# Tuning a minibinder against a PqqD family protein

The starting design was a 94-residue minibinder directed at a PqqD family protein from unclassified Elusimicrobiota.

Target sequence: MAAKEIFRMTPKTAGKGTTWKHSEHVAWRKVAGEAVILDVDTAVYYSLNGVGLRIWELLGERKPEAEILDAITSEYDAPRQRIAEDLERLLRRLKKEGIIAPA

Starting binder: QSLENNGNGPLGFRRLEQEPGSEFIKELRKLFIKLKKKFKELFRKRGLKLTRANLKEVAAFRIEVFFKEGKITPEAIKKVEEFMEKVAEEAEKQ

The binder's long N-terminal loop lay across the target's helices and paired backbone to backbone with the strand carrying target Y45 and S47. Two binder helices covered the neighboring strands. All structures and binding outcomes here are predictions from modeled interfaces, not measurements. Each mutant was built on the incumbent, the best design up to that point.

## The loop and the helical face

The first mutant combined E4D, L11Y and A60I. Binder E4 had no lasting contact, L11 rested on target V51, D86 and L90, and A60 met target R29. This variant was predicted to bind on par with the incumbent, which stayed. Y11 added target G52 and I55 and hydrogen-bonded to N49, I60 reached A27, and D4 remained unengaged. Both sites apparently had room for more bulk, though with no net gain.

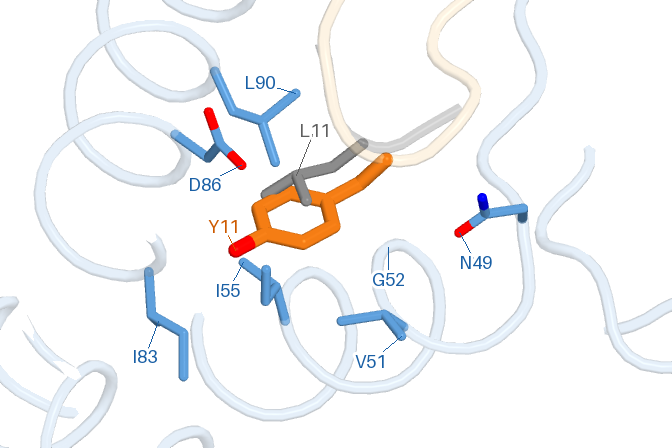
L11Y near target N49, V51, I55 and L90, with the old side chain gray, the new one orange and target residues blue. Here and below, any dashes link polar atoms that lie close in one sampled model; some don't hold up in repeat predictions, and the text doesn't count them.

Next came L28F and K56Q. Binder L28 leaned on target Y45, while K56 lay against target E24 and hydrogen-bonded to its backbone. Here's what the pair did in the model: it lowered predicted affinity sharply. F28 still met Y45, and Q56 bonded to the backbone of E24 and V26. Binder I63 lost target L38, but that had also happened in the previous mutant, so the contacts don't explain the drop.

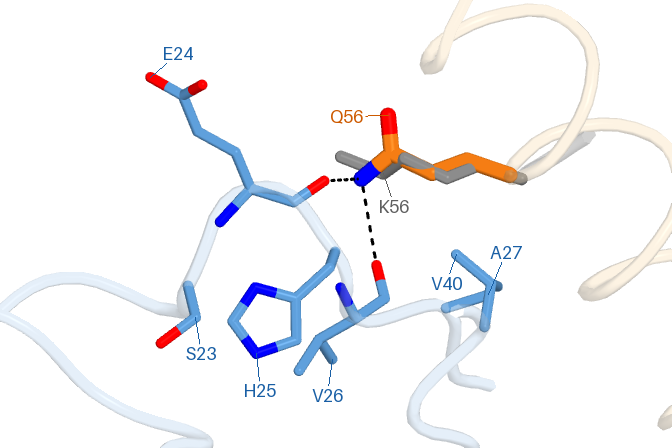
K56Q beside target E24, H25 and V26.

F13Y was paired with A60H. Binder F13 sat among target Y46, L48, L90, R93, L94, E97 and I99, and A60 touched target R29. The computed call was that binding stayed flat. Y13 gave up E97 and I99, while H60 spread over A27 and W28 and hydrogen-bonded to R29. The largely hydrophobic pocket seemed to accept another aromatic ring, although a loss there could have been offset at position 60.

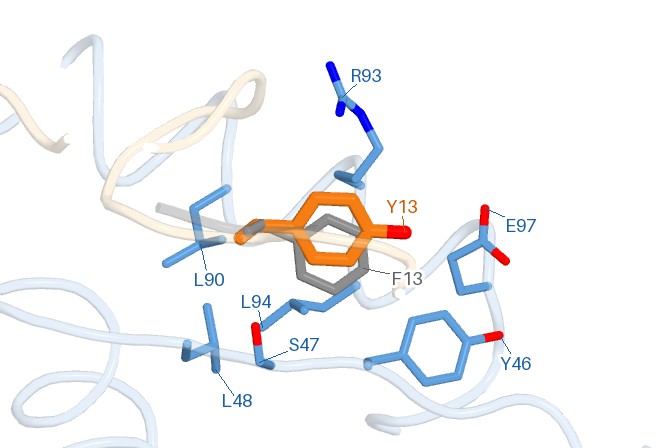
F13Y among target Y46, L48, L90 and L94.

E4M and A59F changed a binder glutamate with no stable partner and an alanine that grazed target A27, L38 and V40. The predicted effect was weaker binding. M4 found no partner either. F59 settled on target L38, which binder I63 lost, and nearby contacts shifted. The ring may have been too bulky for a spot so close to the target's strands.

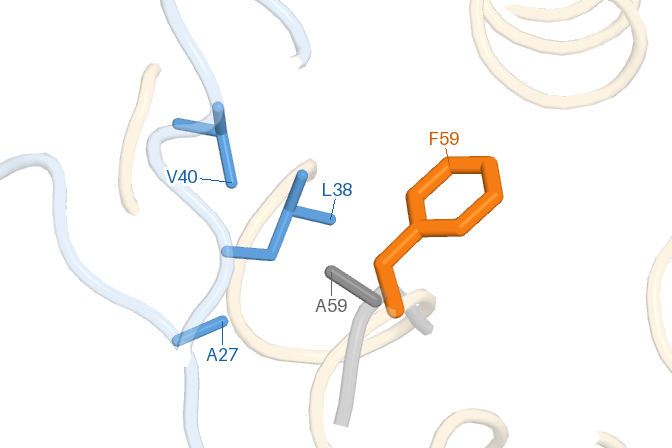
A59F facing target A27, L38 and V40.

## Around the target's Y45 and Y46

F13L, E17A and F67L came together. Binder F13 filled its pocket beside target Y46, E17 brushed Y45, and F67 covered V31, V36 and Y45. For this binder, the trio was predicted to hinder binding severely. A17 still brushed Y45, but L13 lost L90, L67 kept only V36, and binder P10 left target R89 and L90. The leucines probably could not span the surfaces the rings had covered.

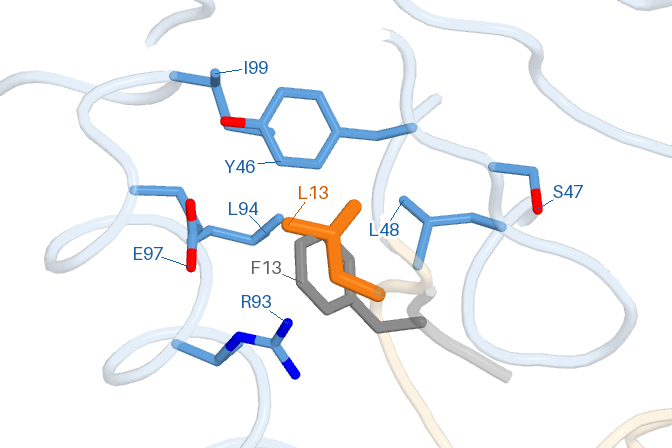
F13L among target Y46, L48, R93 and I99.

E4F, L28I and F67M replaced the idle binder E4, L28 on target Y45, and F67 on target V31, V36 and Y45. This mutant was predicted to bind more weakly than the incumbent. F4 skimmed D86 and I28 held on to Y45, but M67 met only V36. That again suggested a need for the ring's reach at 67, without isolating it.

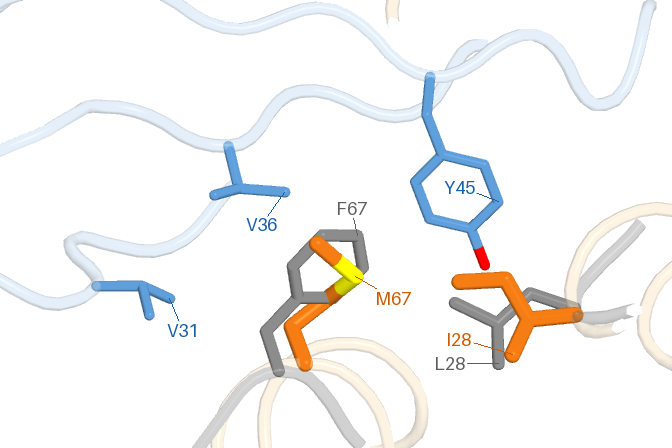
F67M and L28I beside target V31, V36 and Y45.

## The edges of the interface

Q1Y and Q18S altered the loop. Binder Q1 lay on target Y76 and made a backbone hydrogen bond with D77, while Q18 only just reached R93. Together they kept predicted affinity about unchanged. Y1 met V51 and Y76 but lacked the D77 bond, S18 made no lasting contact, and binder L11 lost V51. The gains and losses may have canceled.

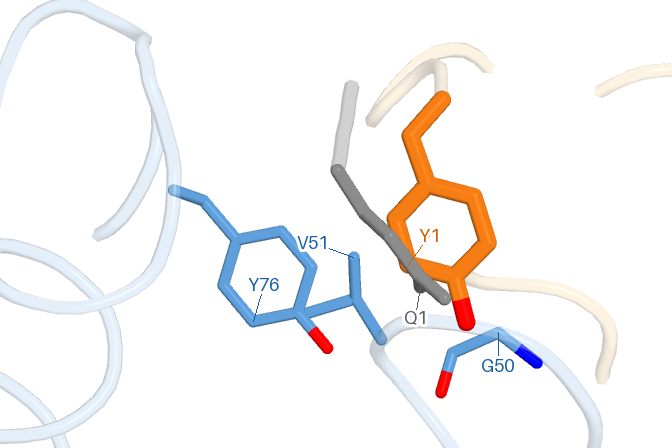
Q1Y near target G50, V51 and Y76, with the old binder superimposed on the new pose.

R52L and K56I changed the second helix. Binder R52 touched target H25 and formed a salt bridge with D41, and K56 lay along E24, bonded to its backbone. The prediction here was that binding went up, and this mutant became the incumbent. L52 rested on E24 and H25, I56 nestled against H25, V26, A27 and V40, and binder I63 traded L38 for A27. Burying nonpolar surface plausibly outweighed the lost polar bonds, which water competes for at an exposed edge. Neither substitution was tried alone.

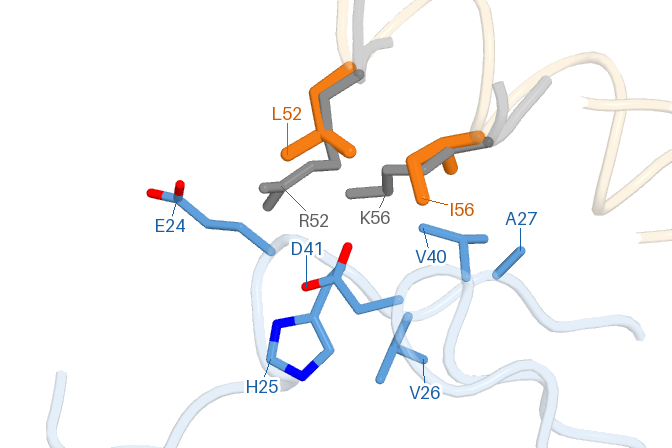
K56I and R52L beside target E24, H25, A27, V40 and D41.

## The pocket and the strand surface

F13Q, F32I and A60W followed. Binder F13 occupied the pocket around target L48 and L94, F32 covered L38, V40 and A43, and A60 met R29. The predicted result was far weaker binding. The model could not place this binder reliably, so there were no new contacts to read. A polar amide in a greasy pocket is a plausible cause, as are the missing ring at 32 and the very large one at 60.

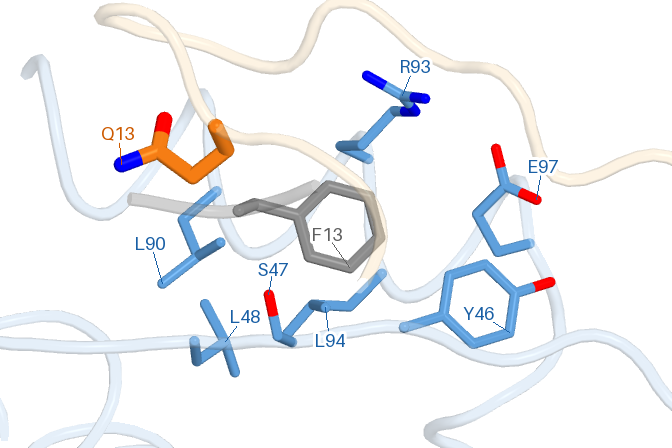
F13Q among target Y46, L48, L90 and L94, with the variant laid onto the earlier design's pose.

E17P, L55Y and F67L replaced binder E17, which skimmed target V44 and Y45, L55 on target V40, and F67 on target V31, V36 and Y45. This combination was computed to hinder binding greatly, and its placement was also uncertain. Beyond the loss of the ring at 67, proline may have distorted the backbone next to L16, which paired with the target's strand.

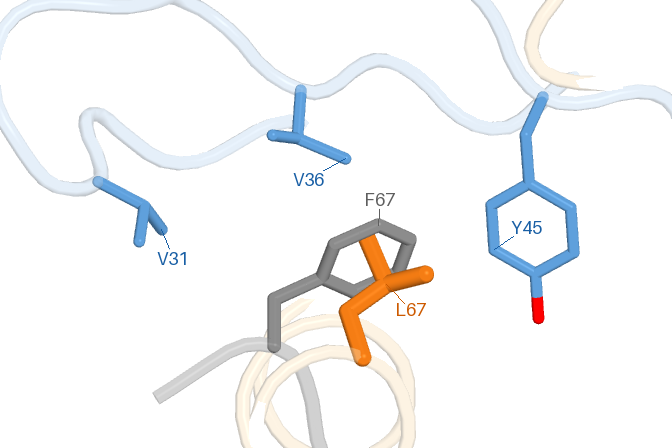
F67L near target V31, V36 and Y45.

## The loop along the target's helices

Q1P, G9N and L11F all fell in the loop. In the incumbent, Q1 touched target Y76, G9 had no regular partner, and L11 met target D86 and L90. This variant was predicted to bind more strongly, and it took over as incumbent. P1 kept Y76 and made a backbone bond with D77, and N9 grazed R93. F11 added V51, G52, I55 and a backbone bond with N49. Binder N8 reached R89, while P10 moved from R89 and L90 to D86 and N49.

The loop seemed better seated, perhaps helped by replacing a flexible glycine. Tyrosine at 11 had made similar contacts in a mutant that only tied, so the ring alone cannot take the credit.

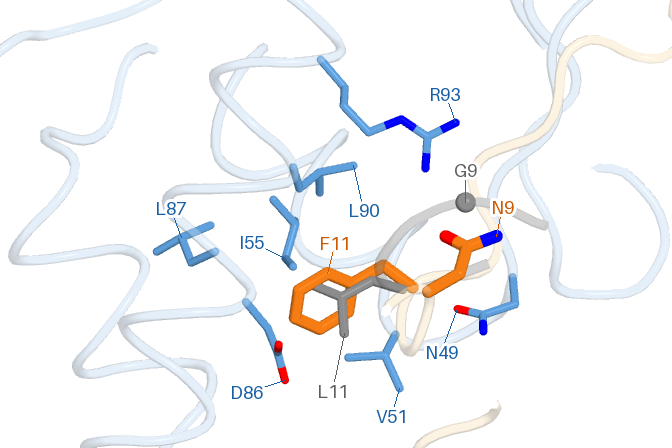
L11F and G9N near target N49, V51, I55, L90 and R93.

## Across the loop and both helices

S2A, A60V and R62M changed binder S2, which brushed target D77, A60 against target R29, and R62, which hydrogen-bonded to target Y45. They left computed affinity about where it was. A2 still brushed D77 and V60 added A27. M62 merely grazed Y45, but binder L28 picked up a hydrogen bond to that tyrosine, possibly compensating.

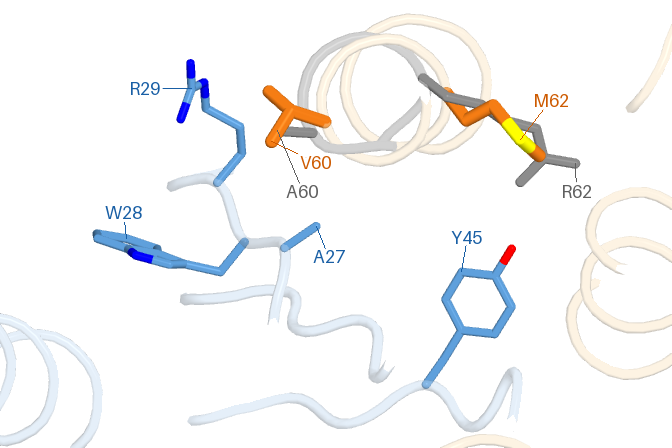
A60V and R62M near target A27, R29 and Y45.

P1Y, R15Y and L55E came next. Binder P1 engaged target Y76 and D77, R15 lay on V44 and Y46 and formed a salt bridge with E97, and L55 covered V40. The computed call was that binding went down. Y1 gained V51 but lost the D77 bond, Y15 kept its packing without the salt bridge, and E55 let go of V40. Since tyrosine at 1 had been tolerated before, suspicion fell on the lost charge pair and on glutamate facing a nonpolar valine.

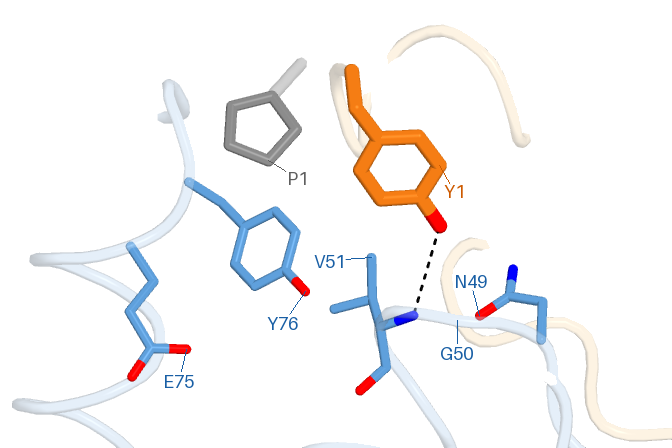
P1Y near target V51, E75 and Y76.

K36H, I56W and F67I replaced binder K36, which bonded to the backbone of target V40, I56 in its niche by H25 and A27, and F67 over V31, V36 and Y45. The predicted effect was much weaker binding, with no trustworthy model of the complex. Tryptophan may have overfilled the niche, while histidine and isoleucine may have fallen short of their predecessors' partners.

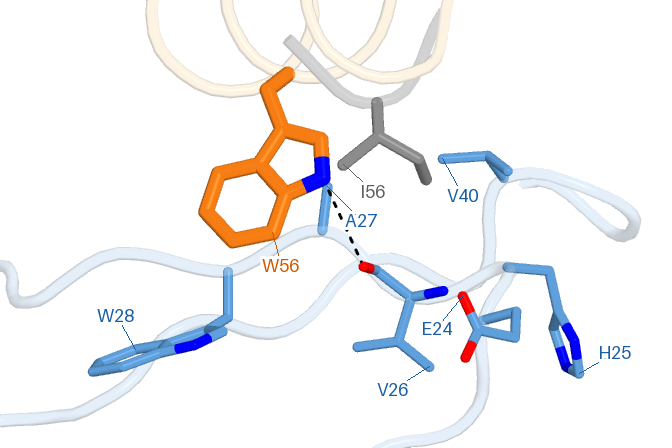
I56W beside target H25, V26, A27 and V40.

A59Q and R62Y changed the binder alanine skimming target A27, L38 and V40, and the arginine bonded to target Y45. The pair was predicted to hinder binding. Q59 pressed on L38 and V40, and Y62 made no lasting contact. Losing R62 had been tolerated earlier, so crowding at 59, also suspected with phenylalanine, may have contributed.

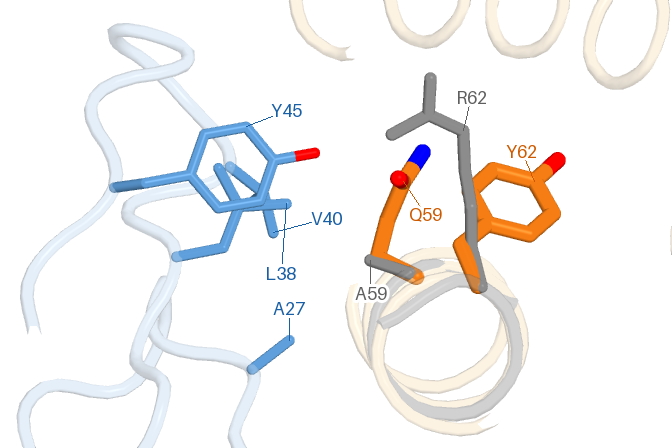
A59Q and R62Y near target L38, V40 and Y45.

S2D, R29N and I56L altered binder S2, just within reach of target D77, binder R29, which lay on target A43 and Y45 and bonded to the T42 and A43 backbone, and I56 in its niche. This mutant was predicted to bind more weakly than the incumbent. L56 kept the same partners and D2 still skimmed D77. N29, however, lost the backbone bonds, and binder F32 slipped off L38 and V40. Asparagine was probably too short to secure that part of the first helix.

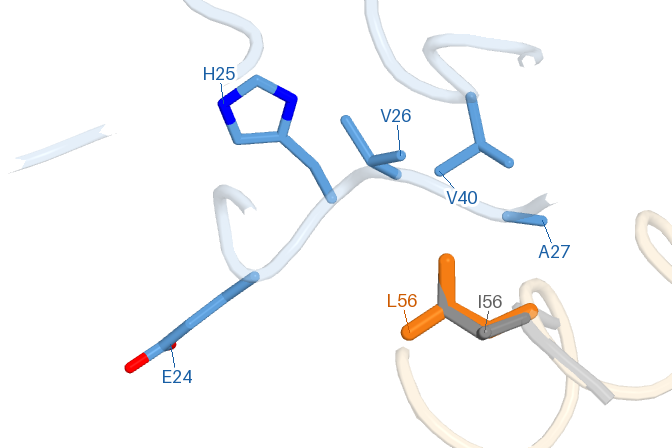
I56L beside target H25, V26, A27 and V40.

## What the target wants

The best design overall carried R52L and K56I together with Q1P, G9N and L11F. It was predicted to bind better than the starting design, with a confidently modeled interface.

Final binder: PSLENNGNNPFGFRRLEQEPGSEFIKELRKLFIKLKKKFKELFRKRGLKLTLANLIEVAAFRIEVFFKEGKITPEAIKKVEEFMEKVAEEAEKQ

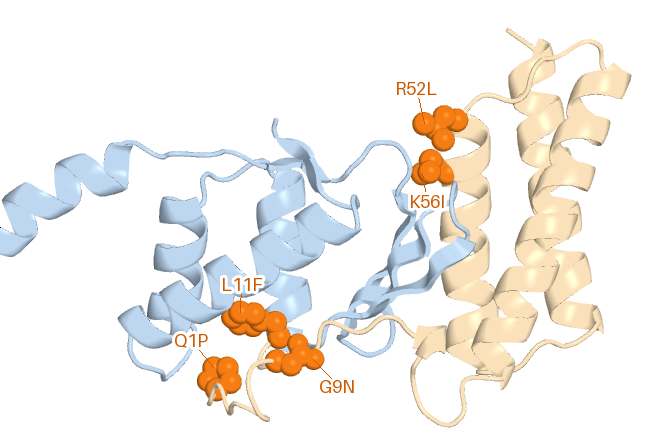
The final complex, with the target pale blue, the binder pale orange and side chains that differ from the start as orange spheres.

The predictions favor a loop anchored by backbone hydrogen bonds, from binder positions 14 and 16 to target S47 and Y45, and from 11 to N49. They favor aromatic rings at 11 against target V51, I55 and L90, at 13 in the pocket by L48 and L94, and at 67 across V31, V36 and Y45. Binder F32 supplied another ring over target L38 and V40.

On the second helix, the predictions favor medium-sized aliphatic side chains at 52, 55 and 56, facing target H25, A27 and V40, with a small residue at 59. Position 60 tolerated valine, isoleucine and histidine. Long, basic side chains look worth keeping at binder 15, for target E97, and at 29 and 36, for the target's backbone.

The things to avoid are removing the ring at 13 or 67, adding bulk at 59, putting tryptophan or glutamine at 56, and shortening binder R29. Every mutant carried several substitutions, so these preferences remain inferences about individual positions.